# Minibinder swaps against a PadR-like transcriptional regulator

The target is a PadR-like family transcriptional regulator from the Terrabacteria group.

Target sequence: MEARLTQLLKGTLDMCLLATIAQRPCYGYEMVQRLAQQGLSLVSEGSIYPLLSRLQQRGYLEGYLVPSTDGPPRKYYRLLPKGAEQLAEWQAEWDSFAQAVSQILKGAHADVDPRSAHPQPDLRPQ

Starting binder: MTPEEKQDRHNEFEQEVVEKVNAFGRSLVRARAQGNPRAFAILEELKPIFARLWAAVAAFPRGPDEALEALEDLLRQMRERFRRLERALNA

Folding the sequences together gives this model.
Amino acid sequence: MEARLTQLLKGTLDMCLLATIAQRPCYGYEMVQRLAQQGLSLVSEGSIYPLLSRLQQRGYLEGYLVPSTDGPPRKYYRLLPKGAEQLAEWQAEWDSFAQAVSQILKGAHADVDPRSAHPQPDLRPQ
Amino acid sequence: MTPEEKQDRHNEFEQEVVEKVNAFGRSLVRARAQGNPRAFAILEELKPIFARLWAAVAAFPRGPDEALEALEDLLRQMRERFRRLERALNA
Repeated sequence: MEARLTQLLKGTLDMCLLATIAQRPCYGYEMVQRLAQQGLSLVSEGSIYPLLSRLQQRGYLEGYLVPSTDGPPRKYYRLLPKGAEQLAEWQAEWDSFAQAVSQILKGAHADVDPRSAHPQPDLRPQ
Repeated sequence: MTPEEKQDRHNEFEQEVVEKVNAFGRSLVRARAQGNPRAFAILEELKPIFARLWAAVAAFPRGPDEALEALEDLLRQMRERFRRLERALNA
């Protein structure tokens, strides 16, 4: 389970980061907290910074420093127009992919004739 | 150094600075709870080091390879202060 979830996250994390930043500019720790609130708690700060740097290099995000009252500045990220276009494309691709997978999974259940299916496993295995 | 190698090093440097900015915040909370003047003094030493680190990290991808030594020296200064800070907070 963890290995599968990690692979799914690798394929979608860039989209999730752009979507998070699109709602409002934020800094890395804040992004991790917001993703965890949505159920993606496997994400760590260490895993997102190389990705944020790559997204910035591609012109999807802009990083900037915000002064802090009590400490060093924090690096915030905001979405750029090219990033908004890329997010829309990734979102459309995801919607199509997720719909296709969902239809396949429903077909596996809907096509099974209960009388011809293998016996259902006993819920009280010994 | 290739542009890809410079970008990889930049990512590593930036990640470390970010992690230590977070550590600074946690240490400040601890220092305040303790009323710890030694820890406050070390945190004040860190502020200009972080300012120089942020500038050096931002310049590194397009800067000369010779800037690497100065950036690594700033990182060593930061790490040394954090070691002293942890000792002061745990004393």

All structures and binding outcomes here are computational predictions, and none has been measured.

## 1. G25F

G25F is expected to help relative to the starting binder. G25, on the binder's helix 1, makes no steady contact, whereas F25 lies against target S68, D70, G71, P72 and R74. The ring probably fills space beside this loop that glycine leaves empty. This mutant becomes the reference, the best design so far, on which further swaps are made.

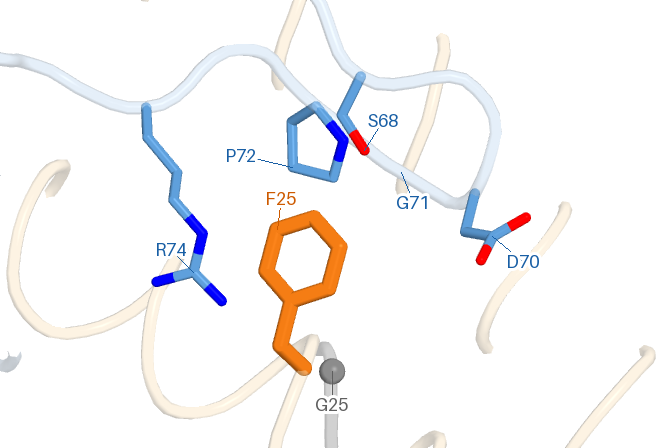
G25F beside target S68, D70, G71, P72 and R74, with the old side chain gray, the new one orange and the target blue. The close-ups each come from a single predicted structure, whose polar contacts are dashed; only those that persist from model to model count as bonds in the text.

## 2. V21Y+N22W

V21Y+N22W is predicted to be very damaging. In the reference, binder V21 rests against target P72 and R74, and binder N22 hydrogen-bonds to target E45. The mutant cannot be placed reliably on the target. Crowding by the rings is plausible, though either swap could be responsible, and both are dropped.

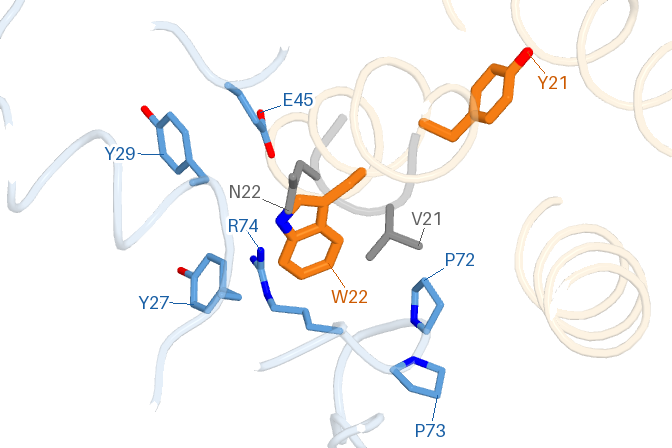
V21Y+N22W overlaid on the reference pose, near target Y27, Y29, E45, P72 and R74.

## 3. V18L+F25H

With V18L+F25H, predicted binding is stronger. Binder V18 touches target K75, and the longer L18 also reaches target Y49. Binder H25 covers less of the loop than F25 but adds hydrogen bonds to target R74 and the P72 backbone. Elsewhere, binder E19 meets target Y49 and binder N22 meets target Y29, while binder E14 loses a hydrogen bond to Y49. Better packing, the histidine's bonds or both may explain the gain. This is the new reference.

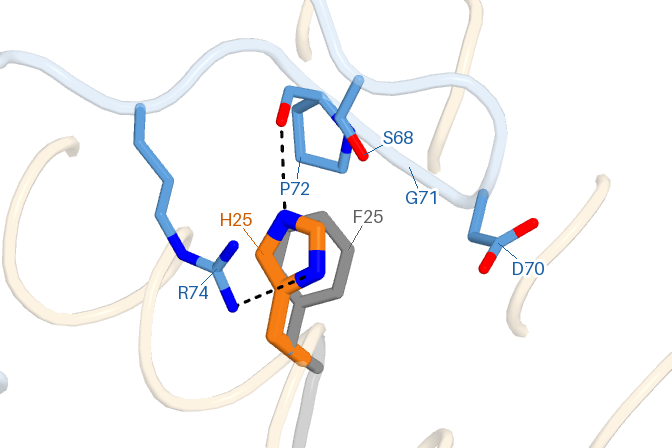
F25H with target S68, D70, G71, P72 and R74.

## 4. V21L+R32K

The predicted effect of V21L+R32K is negative. Binder L21 still touches target P72 and R74, and binder K32 keeps the salt bridge to target D70. However, W54 on the binder's helix 2 loses its packing and backbone hydrogen bond with target P73. Leucine may nudge the loop away, though its effect is not isolated. The reference stands.

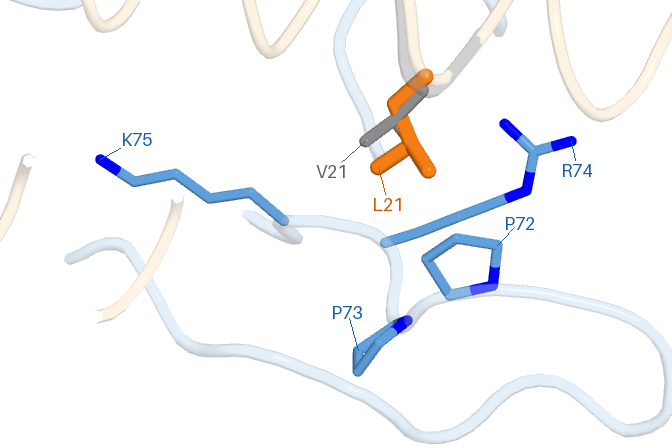
V21L beside target P72, P73, R74 and K75.

## 5. L18F+K47F

L18F+K47F is computed to be strongly unfavorable and is discarded. No dependable complex emerges. Binder L18 normally lies against target Y49 and K75, while binder K47 only grazes target D70 and G71. An oversized ring at the more engaged position 18 is the likelier cause, but this is unproven.

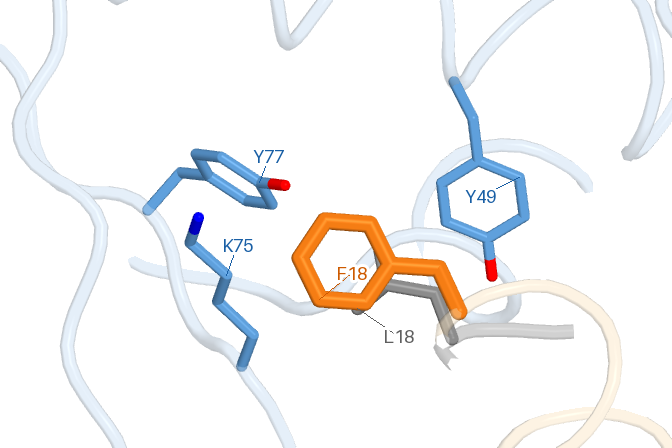
L18F near target Y49, K75 and Y77.

## 6. Q15F+H25G

Q15F+H25G leaves predicted binding about the same. Binder F15 retains the glutamine's contacts with target Y49 and P50 and adds S53 on the same helix, while binder G25 gives up all the histidine's contacts. A gain at one site may offset a loss at the other. Neither swap is kept.

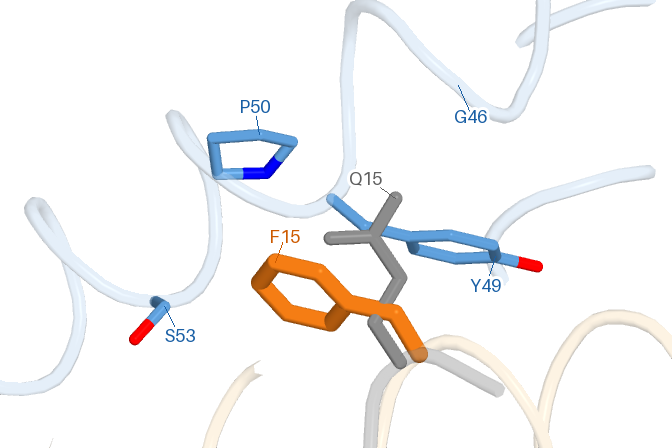
Q15F with target G46, Y49, P50 and S53.

## 7. E14Q

E14Q is predicted to be tolerated, without improving on the reference. Binder E14 forms a salt bridge with target K75, which neutral Q14 only brushes. Meanwhile, binder E19 and N22 gain contacts with target E45 and Y27, respectively. The bridge appears dispensable in this setting. The swap is not retained.

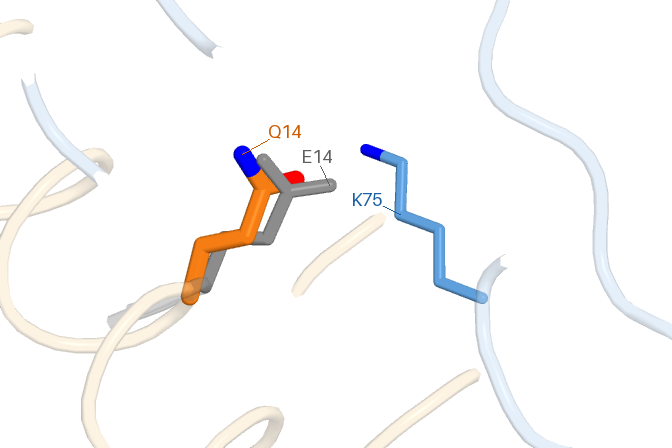
E14Q beside target K75.

## 8. H25W+R26Y

For H25W+R26Y, the predicted effect is neutral. Binder W25 keeps the hydrogen bond to the target P72 backbone and spreads onto S68 and D70, but loses the bond to R74. Binder Y26 gives up the arginine's salt bridge to target E45 and contact with Y29, while binder Q15 gains a hydrogen bond to the target G46 backbone. These changes may cancel, and the reference stays.

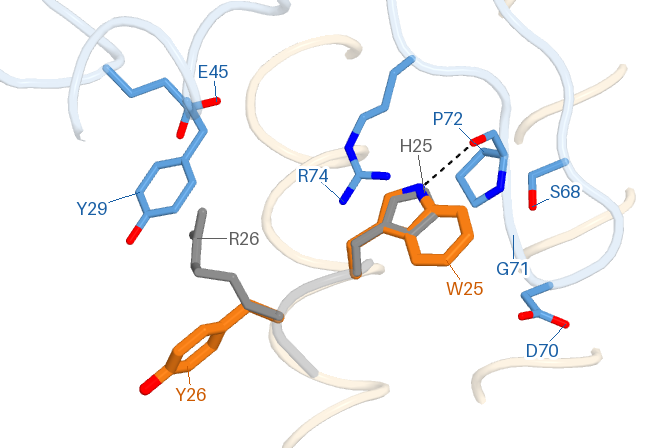
H25W+R26Y with target Y29, E45, S68, D70, G71, P72 and R74.

## 9. L18S+V21K

L18S+V21K is expected to hurt badly, and its bound arrangement is uncertain. In the reference, binder L18 supplies nonpolar contact to target Y49 and K75, and binder V21 does so to target P72 and R74. Serine probably leaves a gap, and lysine may be repelled by R74. Both swaps are dropped.

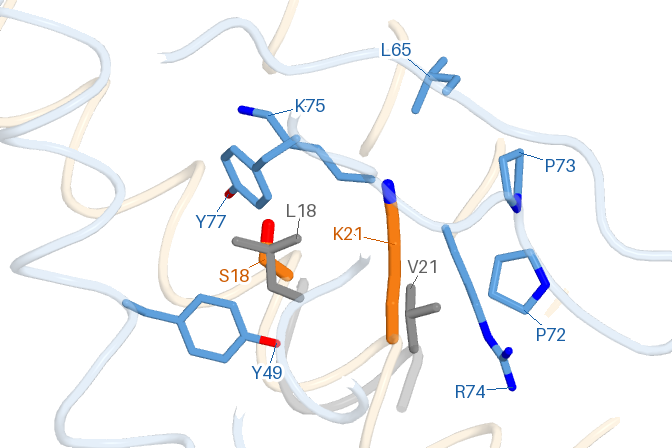
L18S+V21K near target Y49, P72, R74 and K75.

## 10. F24V

Predicted binding changes little with F24V. Binder F24 covers target G71 and P72, while the smaller valine reaches only P72. Binder H25 now also leans on that proline, perhaps compensating. A ring seems unnecessary here, although the reference keeps F24.

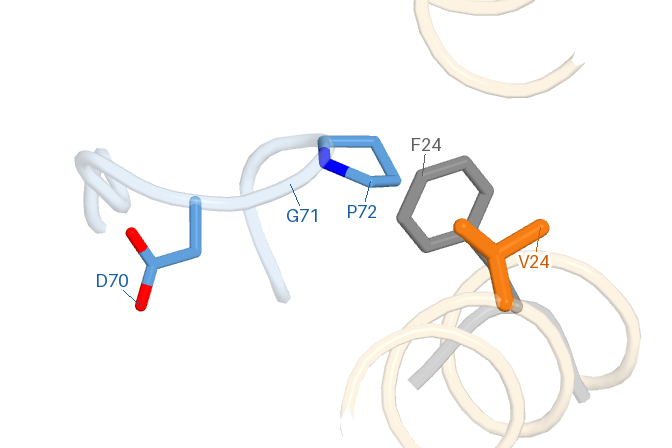
F24V beside target D70, G71 and P72.

## 11. N11T+F24K

N11T+F24K has a strongly negative predicted effect and is discarded. Binder T11 loses the asparagine's faint contact with target S53 and Q57, and binder K24 no longer touches target G71 and P72. The binder shifts, its N22 moving from target Y29 to P72 and P73, and its Q15 leaving target Y49. Placing a charge where a nonpolar group met the loop is a plausible cause, though N11T may contribute.

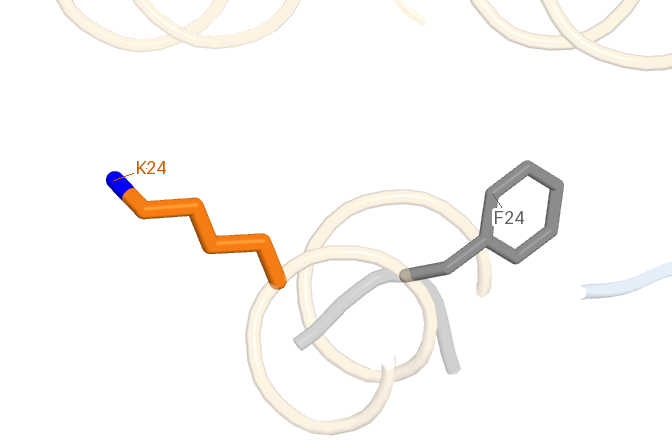
F24K, with the reference binder overlaid on the mutant's pose.

## 12. F50E

F50E is computed to be roughly neutral. On the binder's helix 2, E50 touches target P72 as phenylalanine does, presumably through its methylene groups. Binder E19 and N22 also pick up target E45 and Y27. This contact apparently needs no ring, but the swap is not carried forward.

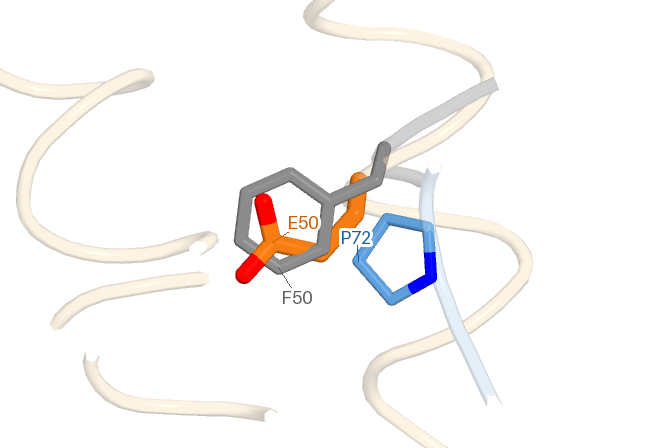
F50E next to target P72.

## 13. E14K+V21W

Predicted binding is far weaker with E14K+V21W, which yields no trustworthy pose. Binder K14 would face target K75 with a like charge in place of a salt bridge. Tryptophan may also be too large for the valine's seat against target P72 and R74. The two effects cannot be separated, and the reference stands.

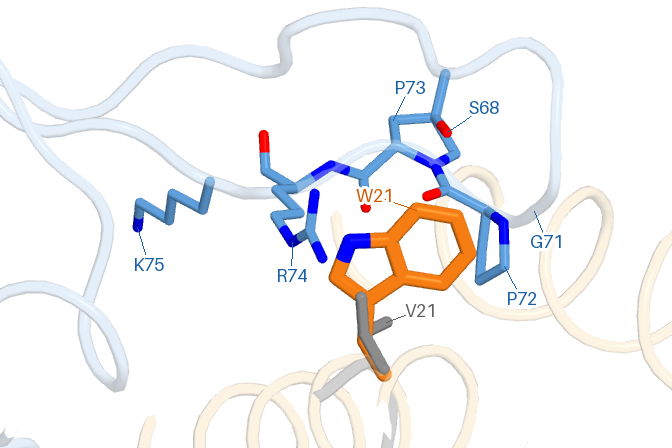
V21W overlaid on the reference pose, near target P72, P73, R74 and K75.

## 14. N11D+W54Y

N11D+W54Y is predicted to be advantageous and becomes the reference. Binder D11, like asparagine, only skims target S53 and Q57. Binder Y54 preserves the tryptophan's packing against target L65 and P73 and its hydrogen bond to the P73 backbone. Binder E19 and N22 gain target E45 and Y27, but they also do so in neutral mutants, so the contacts do not explain the improvement.

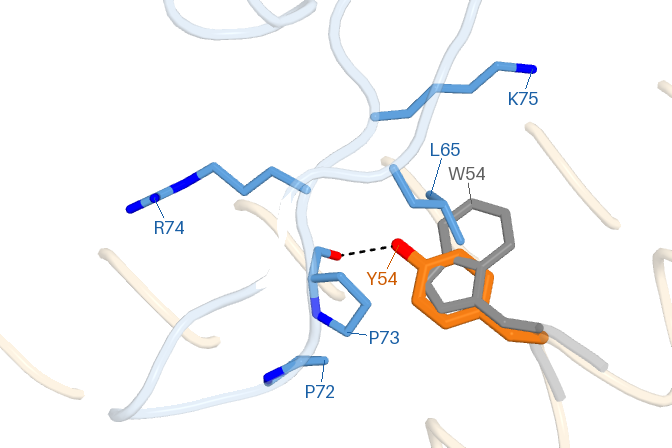
W54Y with target L65, P72, P73, R74 and K75.

## 15. F24Y

F24Y is expected to make little difference. Binder Y24 covers target G71 and P72 just as phenylalanine does, and binder D11 gains a hydrogen bond to target Q57. The added hydroxyl finds no evident partner, and F24 is retained.

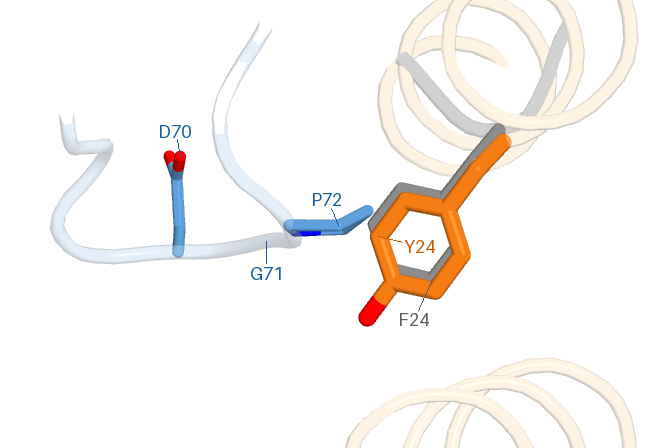
F24Y beside target D70, G71 and P72.

## 16. H25T

H25T is computed to be unfavorable and is dropped. Binder T25 still hydrogen-bonds to target R74, but loses the bond to the P72 backbone and the packing against G71 and R74. Binder N22 and R26 also part from target Y27 and Y29. Shorter reach is a likely cause, in which case the tolerance of glycine in mutant 6 may depend on Q15F.

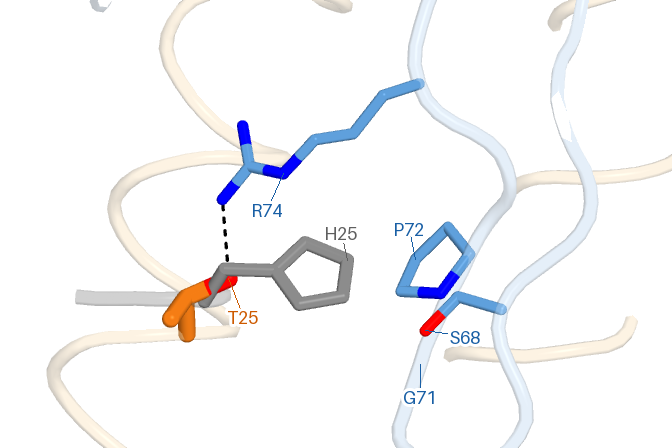
H25T near target S68, G71, P72 and R74.

## 17. L18H+E19L

With L18H+E19L, predicted binding is weaker. Binder H18 still meets target Y49 and K75, and binder L19 keeps target E45 and Y49 while adding G46. The contacts alone do not account for the decline, though polar histidine may suit this packing site less well than leucine. Neither swap is kept.

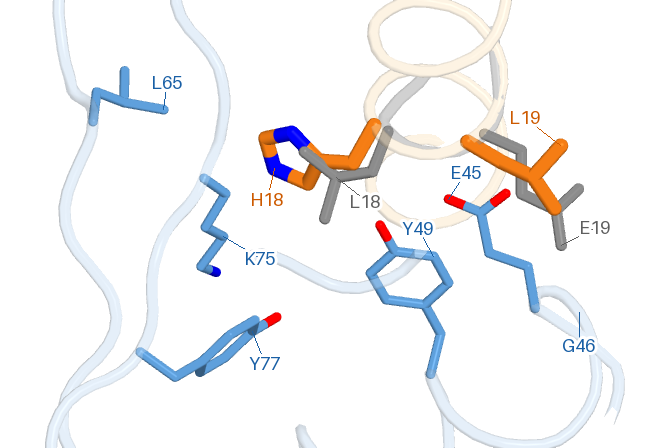
L18H+E19L with target E45, G46, Y49 and K75.

## 18. E14Q+F24L

E14Q+F24L is predicted to be severely damaging, leaving no reliable model of the complex. It removes the charge with which binder E14 pairs with target K75 and reshapes the side chain facing target G71 and P72. Since E14Q and F24V are each tolerated in an earlier reference, the cause could be leucine's shape, the combination or the changed background. The reference stays.

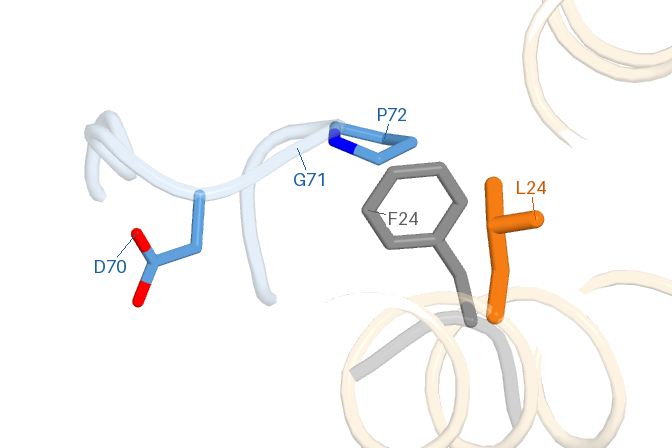
F24L beside target D70, G71 and P72.

## The final design and what the target favors

Mutant 14 is the best overall, with predicted binding far stronger than the starting binder's. It carries N11D+V18L+G25H+W54Y, and its modelled interface is confident.

Final binder: MTPEEKQDRHDEFEQEVLEKVNAFHRSLVRARAQGNPRAFAILEELKPIFARLYAAVAAFPRGPDEALEALEDLLRQMRERFRRLERALNA

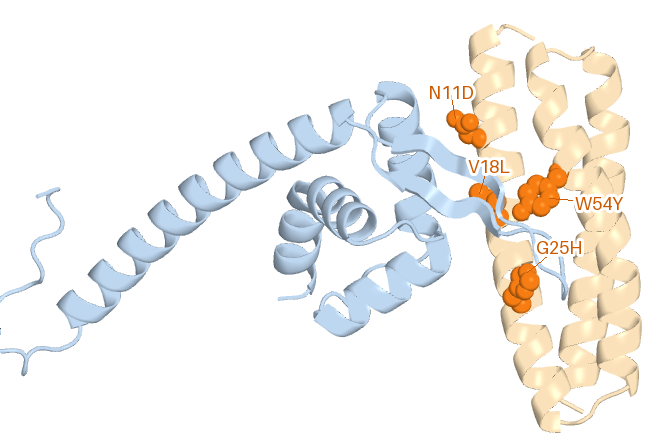
The final complex, with the target pale blue, the binder pale orange and side chains that differ from the start as orange spheres.

The predictions favor a binder that fits closely around target D70 to K75 while also covering Y49. At binder position 25 they favor a ring, with histidine offering both packing and hydrogen bonds. They favor leucine at 18, compact valine at 21, and phenylalanine, tyrosine or valine at 24. Tyrosine at 54 suits target L65 and P73, although its benefit appears only together with binder D11.

Around this core, binder N22 hydrogen-bonds to target E45 and Y49, and binder E14, R26 and R32 pair with target K75, E45 and D70. Binder position 50 accepts glutamate, and position 14 accepts glutamine as a lone swap.

The predictions argue against threonine at 25. On the less certain evidence of paired swaps, they also disfavor larger or charged residues at 21, aromatic or polar residues at 18, lysine at 14 or 24, and E14Q combined with F24L.